# A nanobody against an Azospirillum DUF4089 protein

The surface covered in this study belongs to a DUF4089 domain-containing protein from Azospirillum, represented by a sequence that may be just one domain. It combines a short strand, helical segments and loops, with nonpolar side chains lying among charged ones.

Target: MPIRYDADLARFEAACTVEDALPLAEWLEATAVPRVDLSACTELHTALLQLLMAARPVVAAGPEDAFLGRVIPLPPTGP

Starting nanobody: QVQLVETGGGLVQAGGSLRLSCAASGRDSIIFAMAWFRQAPGTEREFVALINLLGSTDYADSVKGRFVISRDNDKNMAYLQMNSLKSEDTAIYYCGAVAIDRDHFRLFGNGVHYWGQGTQVTVSS

Modelled complex:
């Protein structure tokens, strides 16, 4: 699966598709302070984007692609 | 569908200023980001500036401190204020938009979903 879950961190890897949406939604609901790492994400389905916009997880790392990182309307990474 | 129209291009002397405008029209689309790219003859289209829904901006290093992007969400407008223009800024400037709608459901690098026709900016020395 292109999203790997490790306790309170979800690592988005390569192309993340609509098939990842239900597992991501369930993980977001089950995790008190969810964190996401988008650094290796190269493609993001808009269903996943909508989940991230609704849940507003902590962004541990944005995508390495500067354009993709600026397009995604999430809060800036914290300290 | 989103349609983008650029205005404000023209001829300007080096050291001068110019303001580009991009009007976005369309229905049933959420525009996440508006951006400006430019292309000089014989080169690839290059990123200039971007502004997202939250107002966060990004700039190419070559224009930082000289160009300012802004947007008016009520009017679906983006603006590029270009100051201290140099001959190297001569190019066709394209407005781009990244949207969610029935036709676009993926975000990816350089994944601008809609492009304008471009407006020429020429900086004379």
């Amino acid at each position: 699966m292109p999203i790997r879950y490790d306790a309170d961190l979800a690592r988005f890897e390569a192309a993340c598709t609509v098939e990842d949406a239900l597992p991501l939604a369930e993980w977001l609901e089950a995790t008190a302070v969810p964190r996401v790492d988008l650094s290796a994400c190269t493609e993001l389905h808009t269903a996943l984007l909508q989940l991230l916009m609704a849940a507003r997880p902590v962004v541990a790392a944005g995508p390495e692609d500067a354009f993709l990182g600026r397009v995604i309307p999430l809060p800036p990474t914290g300290p | 569908q989103v349609q983008l129209v650029e205005t404000g291009g023209g001829l300007v002397q080096a050291g001068g200023s110019l303001r580009l405008s991009c009007a976005a029209s369309g229905r049933d689309s959420i525009i996440f980001a508006m951006a400006w790219f430019r292309q000089a003859p014989g080169t690839e289209r290059e990123f200039v500036a971007l502004i997202n829904l939250l107002g966060s901006t990004d700039y190419a290093d070559s224009v930082k401190g000289r160009f300012v992007i802004s947007r008016d969400n009520d009017k679906n407008m983006a603006y590029l204020q270009m100051n201290s223009l140099k001959s190297e800024d001569t190019a066709i400037y394209y407005c781009g938009a990244v949207a969610i709608d029935r036709d676009h459901f993926r975000l990816f690098g350089n994944g601008v979903h809609y492009w304008g026709q471009g407006t020429q900016v020429t900086v004379s020395s």

All structures and effects on binding described here were computed, and none was measured in a laboratory. Numbering is sequential along each chain and follows no antibody scheme. Edits are always in the nanobody, and each mutant was built on and compared with the best design so far, called the reference. The first reference was the starting nanobody, which had no reliably predicted pose.

## Phe105→Lys/Arg106→Asn/Phe108→Thr/Val112→Trp

These CDR3 edits left the prediction essentially unchanged, and the reference stayed. Exchanging two aromatic rings for polar groups, removing an arginine and enlarging a valine still produced no dependable pose.

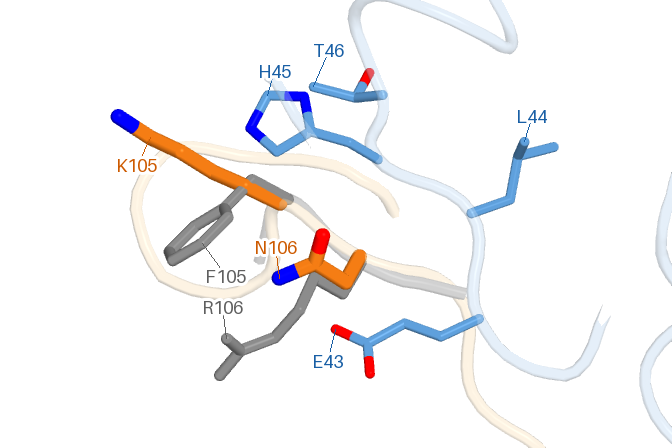
Arg106→Asn and Phe105→Lys with target Glu43, Leu44, His45 and Thr46; old side chains are gray, new ones orange and target residues blue. The close-ups each come from a single predicted structure, whose polar contacts are dashed; the discussion ignores those that don't recur across predictions.

## Phe32→Trp/Leu54→Val/Asn110→Tyr/Val112→Leu

The result was a predicted loss. Larger side chains in CDR1 and CDR3, with a smaller one in CDR2, left the placement uncertain, so no contact could be blamed.

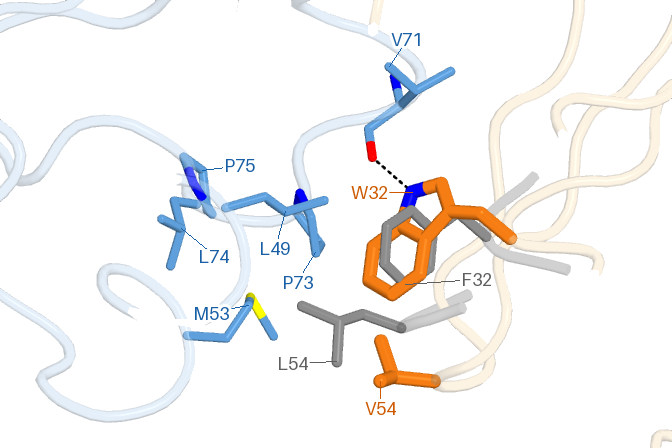
Phe32→Trp and Leu54→Val with target Leu49, Met53 and Val71.

## Phe32→Tyr/Leu50→Tyr/Leu54→Val/Phe105→Met

This mutant came out behind in the prediction. It added tyrosines to CDR1 and CDR2 and a flexible methionine to CDR3, but had no settled interface to explain the decline.

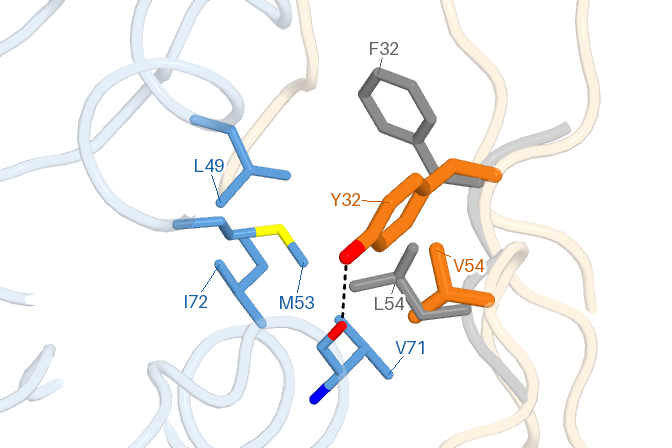
Phe32→Tyr and Leu54→Val, in an overlay, with target Leu49, Met53, Val71 and Ile72.

## Leu54→Ile/Leu107→Tyr

The pair was computed to be unfavorable. One edit moved a branch point in CDR2 and the other put a ring into CDR3; the pose remained unresolved.

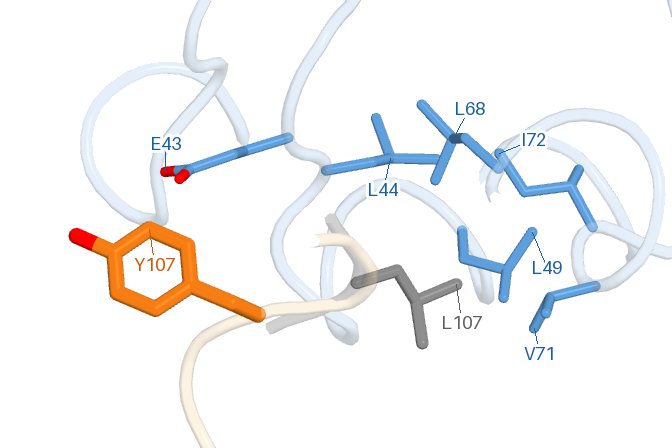
Leu107→Tyr with target Leu44, Leu68, Val71 and Ile72.

## Asn52→Thr/His104→Phe/Phe105→Leu/Asn110→Gly

These edits brought a large predicted gain, and the mutant became the reference. A defined pose emerged. In CDR3, Phe104 rested against the target's Thr17 and its strand residues Glu43, Leu44 and His45, while Leu105 formed a main-chain hydrogen bond with target Leu44. Gly110 only brushed target Asp65 and Leu68, as CDR2's Thr52 did target Val71.

A nonpolar ring can cover a strand's side chains while the neighboring backbone pairs with its edge. That plausibly anchored the loop, although no single edit could be credited.

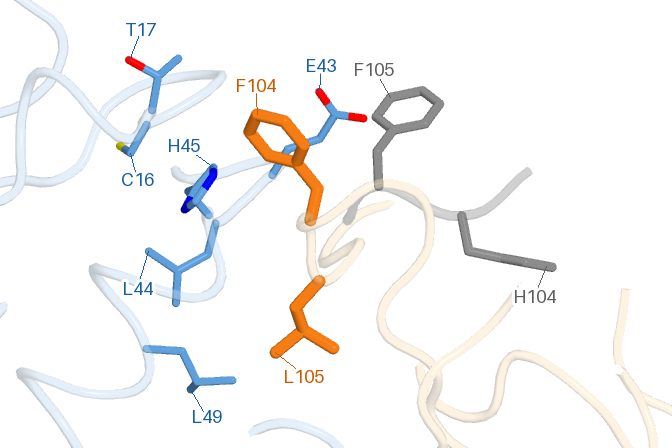
Phe105→Leu and His104→Phe, in an overlay, with target Thr17, Glu43, Leu44 and His45.

## Phe32→Leu/Leu50→Pro/Arg106→Met/Gly110→Pro

A large predicted loss followed, and the pose dissolved. CDR1's Phe32 had covered target Leu49, Met53 and Val71, and CDR2's Leu50 had met target Phe67 and Arg70. The two CDR3 positions had made only glancing contacts. Reduced nonpolar coverage or the backbone constraints of two prolines could have been responsible.

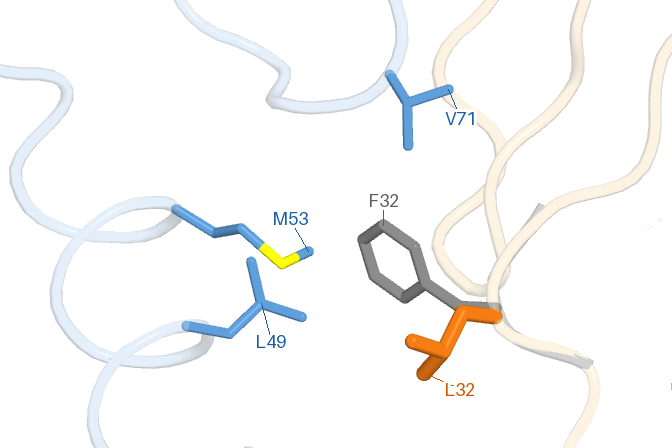
Phe32→Leu, in an overlay, with target Leu49, Met53 and Val71.

## Leu54→Trp/Phe108→Ser

This combination came out ahead in the prediction and was carried forward. In CDR2, Trp54 lay against target Met53 as leucine had, offering a broader face to the flexible, sulfur-containing chain. In CDR3, Ser108 kept the contact with target Thr42 but gave up Glu43. Better methionine packing or removal of a ring from polar surroundings may have helped.

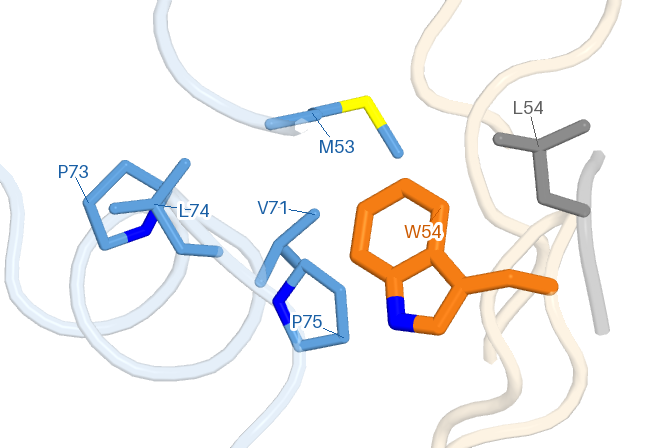
Leu54→Trp with target Met53, Val71, Pro73 and Leu74.

## Trp54→Met/Phe104→Leu/Leu107→Gln/Gly110→Ile

The mutant fell far behind in the prediction and had no trustworthy pose. Leu107 in CDR3 had nestled among target Cys41, Thr42, Leu68 and Ile72, a largely nonpolar site probably ill suited to glutamine's amide. The rings at binder positions 54 and 104 disappeared too, and isoleucine stiffened position 110.

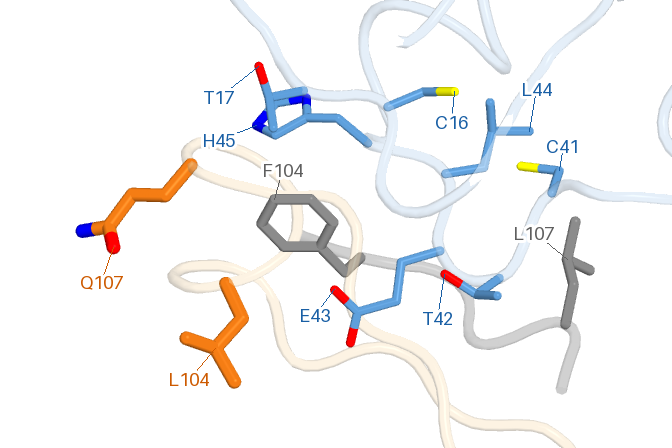
Leu107→Gln and Phe104→Leu, in an overlay, with target Cys41, Thr42, Glu43 and His45.

## Ala99→Leu/Gly111→Pro

These CDR3 edits produced a predicted loss. Position 99 made no lasting contact in either form. Gly111 had hydrogen-bonded through its backbone to target Asp65, whereas proline, which lacks an amide hydrogen, made no stable contact. Binder Phe47 and Val112 also left target Phe67, and a new salt bridge from binder Arg106 to target Glu43 apparently did not compensate.

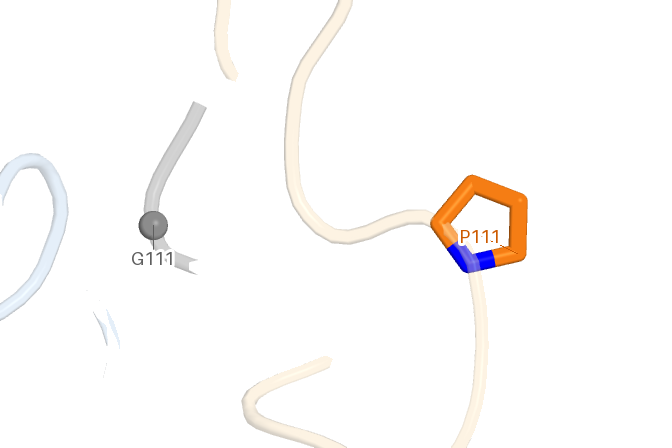
Gly111→Pro, in an overlay, with no target residue near enough to draw.

## Thr52→Leu/Ile100→Leu/Gly110→Asn/Gly111→Pro

This set was computed to be unfavorable. Leu52 reached target Val71 and Pro73, Leu100 kept isoleucine's contact with target Thr46, and Pro111 traded glycine's hydrogen bond for packing against target Asp65, Phe67 and Leu68. Asn110 lost glycine's faint contacts. Meanwhile, binder Ala33 and Val98 separated from target Val71 and Leu68, so the new packing may have displaced a better fit.

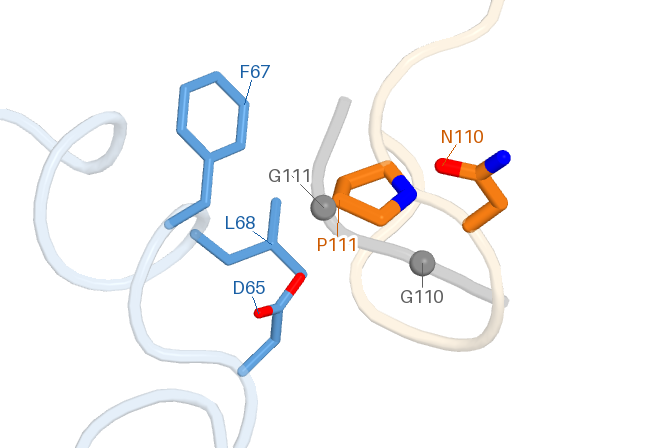
Gly111→Pro and Gly110→Asn with target Asp65, Phe67 and Leu68.

## Leu50→Trp/Ser56→Met/Asp58→Thr/Tyr59→Val

Remodelling CDR2 gave a large predicted loss and no credible pose. Leu50 had fitted against target Phe67, Arg70 and Val71, where tryptophan may have been too bulky. Thr58 could not reproduce aspartate's salt bridge to target Arg70. Binder Ser56 and Tyr59 had been peripheral.

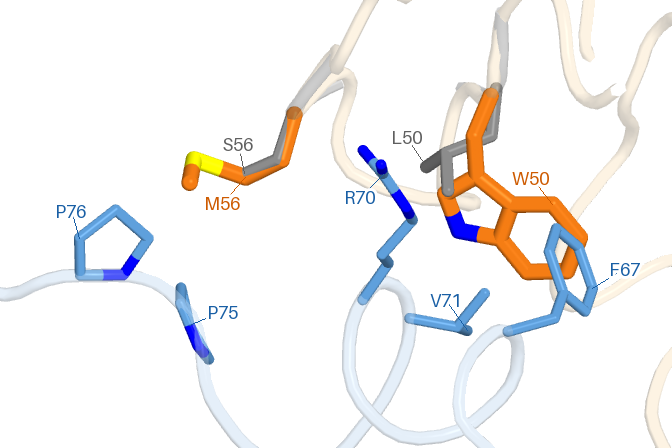
Leu50→Trp and Ser56→Met, in an overlay, with target Phe67, Arg70, Val71 and Pro76.

## Phe32→Asn/Leu107→Gly

The pair was computed to be strongly unfavorable, leaving the binder without a firm placement. Asparagine replaced the ring covering target Leu49, Val71 and Ile72, while glycine emptied the site beside target Cys41, Leu68 and Ile72. Losing nonpolar bulk from both loops was the likely cause.

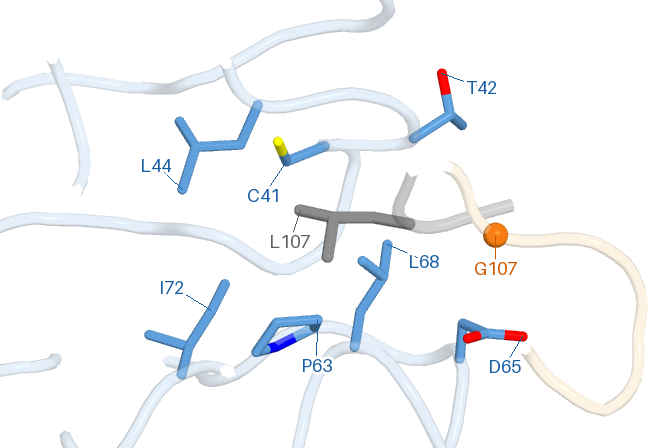
Leu107→Gly with target Cys41, Thr42, Leu68 and Ile72.

## Leu50→Trp/Tyr59→Trp/Asp103→Thr/Val112→Lys

This mutant came out far behind in the prediction. Trp50 retained only target Arg70 among leucine's partners, and Trp59 made no persistent contact. Thr103 preserved CDR3's main-chain bond to target Thr46. Target Phe67, however, lost its packing with binder positions 47, 50 and 112, suggesting that this ring needed its close-fitting nonpolar enclosure.

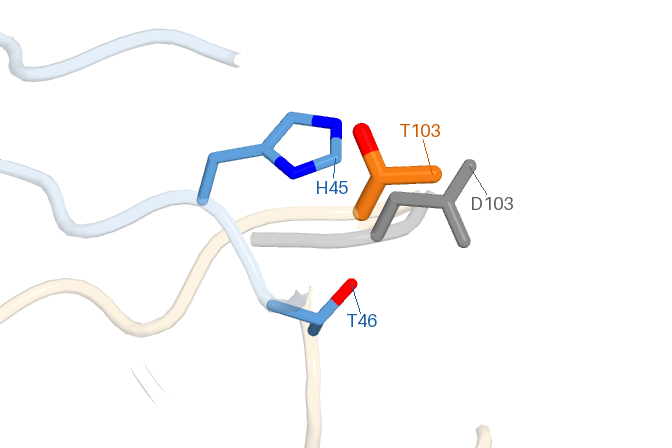
Asp103→Thr with target His45 and Thr46.

## Trp54→Phe/Asp103→Lys/Phe104→Trp/Leu105→Val

The outcome was a large predicted loss. Phe54 still met target Met53, and positions 103 and 105 kept their backbone bonds. Trp104 extended to target Cys16 and Leu44, and Val105 added packing with target Leu44 and Ile72, although binder Leu50 lost target Val71. These contacts did not explain the drop; the charge reversal at 103 was one possible contributor.

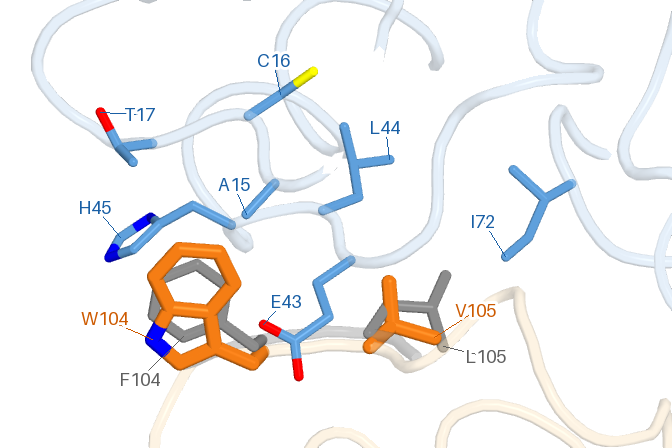
Phe104→Trp and Leu105→Val with target Cys16, Thr17, Leu44, His45 and Ile72.

## Phe32→Leu/Leu50→Phe/Thr52→Pro/Asp103→Glu

These edits were computed to be highly unfavorable, and the pose became uncertain. They shrank CDR1's contact residue, enlarged the one facing target Phe67, constrained CDR2 and lengthened the acid beside target His45. Their separate effects could not be resolved.

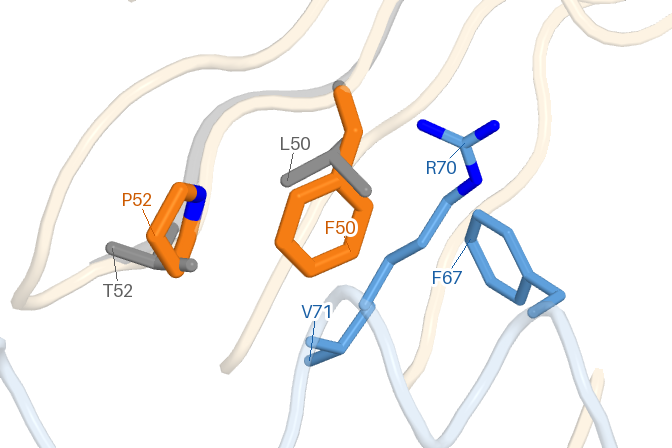
Leu50→Phe and Thr52→Pro, in an overlay, with target Phe67, Arg70 and Val71.

## Leu50→Tyr/Ile100→Arg/Phe104→Arg/Leu107→Phe

The prediction placed this mutant far behind. Arg100 gained a hydrogen bond to target Thr46, and Arg104 formed a salt bridge with target Glu43 but abandoned Thr17 and His45. Phe107 reached additional target residues while losing Ile72, and Tyr50 lost target Arg70. Binder Phe32, Phe37 and Phe47 each shed a contact. Exposed polar bonds, which compete with water, probably could not repay the disturbed packing.

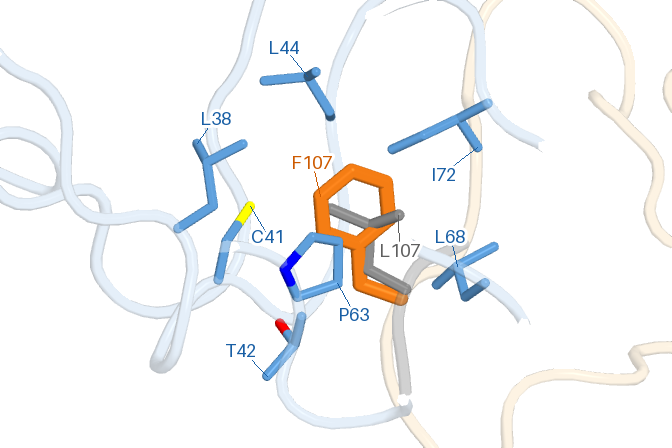
Leu107→Phe with target Leu38, Cys41, Leu44, Pro63 and Leu68.

## Ala99→Leu/Arg102→Gly/Gly111→Pro/His113→Asp

This CDR3 mutant gave a predicted gain and became the reference. Pro111 exchanged the bond to target Asp65 for packing against Phe67. Binder Phe104 and Leu107 both reached target Leu44, and Asp103 gained another hydrogen bond with target Thr46.

Ala99→Leu/Gly111→Pro alone had been unfavorable on the same reference, so adding Arg102→Gly/His113→Asp made the difference. Neither position held a steady target contact. They may have reshaped the loop, or made its charge more compatible with the target's positively charged groups, or acted in both ways.

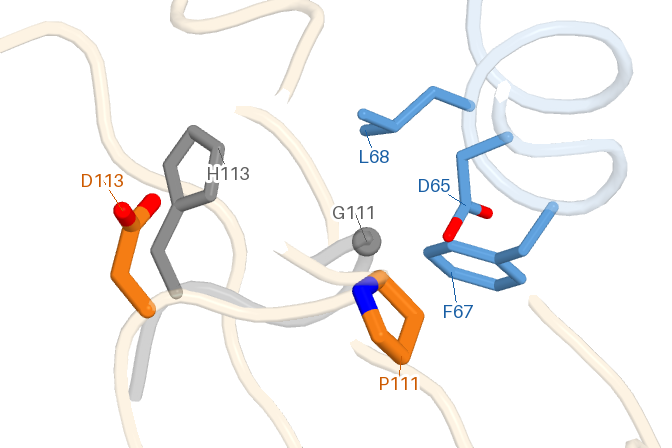
Gly111→Pro and His113→Asp with target Asp65, Phe67 and Leu68.

## Trp54→Leu/Phe104→Gly/Gly110→Asn/Asp113→Lys

A large predicted loss resulted. Leu54 still touched target Met53, but Gly104 merely grazed the strand that phenylalanine had covered. Asn110 and Lys113 made no durable contacts, Pro111 slipped from target Phe67 to Leu68, and Asp103 lost its extra bond. The missing ring at 104 was a plausible cause, though not an isolated one.

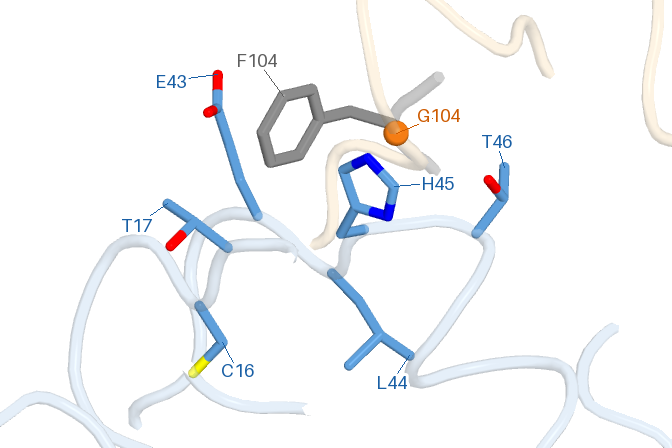
Phe104→Gly with target Thr17, Glu43, Leu44 and His45.

## Ala35→Val/Asp103→Asn

These modest edits came out far behind in the prediction. Val35 in CDR1 still met target Phe67. Asn103 kept its contact with target His45 and its main-chain pairing with Thr46, but lost the second hydrogen bond. Binder Ala33, Val98 and Leu107 each lost a partner, suggesting that crowding at 35 or the missing charge at 103 shifted the fit.

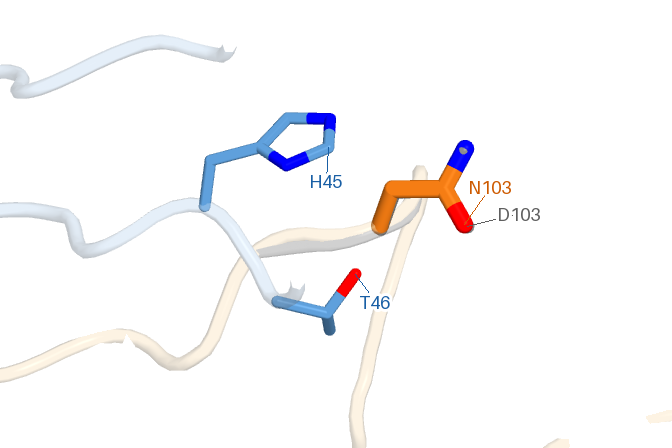
Asp103→Asn with target His45 and Thr46.

## What the target wants from a binder

The best design was the Ala99→Leu/Arg102→Gly/Gly111→Pro/His113→Asp mutant, which also carried Asn52→Thr/His104→Phe/Phe105→Leu/Asn110→Gly and Leu54→Trp/Phe108→Ser. It was far ahead of the start in the prediction, with a confidently modelled interface.

Final nanobody: QVQLVETGGGLVQAGGSLRLSCAASGRDSIIFAMAWFRQAPGTEREFVALITLWGSTDYADSVKGRFVISRDNDKNMAYLQMNSLKSEDTAIYYCGAVLIDGDFLRLSGGPVDYWGQGTQVTVSS

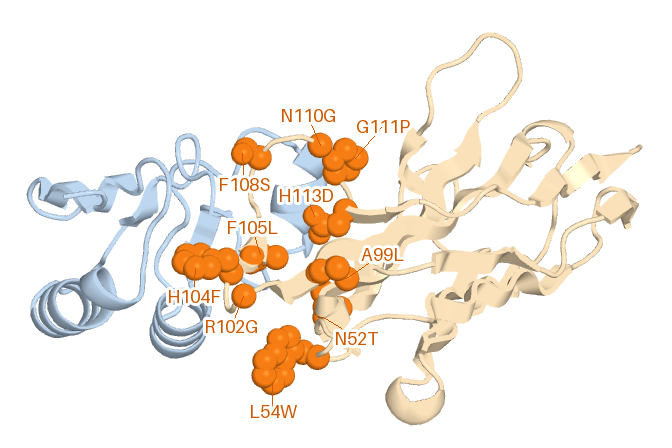
The final complex, with the target pale blue, the binder pale orange and side chains differing from the start as orange spheres.

The predictions favored a CDR3 that paired with the target's strand and the loop before it, through backbone bonds from binder positions 103, 105 and 107 to target Thr46, Leu44 and Thr42. The preferred side chains were aspartate at 103, phenylalanine over the strand at 104 and leucine in the nonpolar site at 107.

They also favored a snug enclosure for target Phe67, built from binder Ala35, Phe37, Phe47, Leu50, Val98, Pro111 and Val112. Around it, binder Phe32 covered target Leu49 and Val71, Trp54 lay on target Met53, and Asp58 paired with target Arg70.

The changes to avoid, by these predictions, were rings at binder position 50, small or polar residues at 32, 104 and 107, and replacement of Asp103, although each was tested only alongside other edits. Additional contacts did not guarantee a predicted gain, and loop residues that made no steady contact with the target could still tip the result.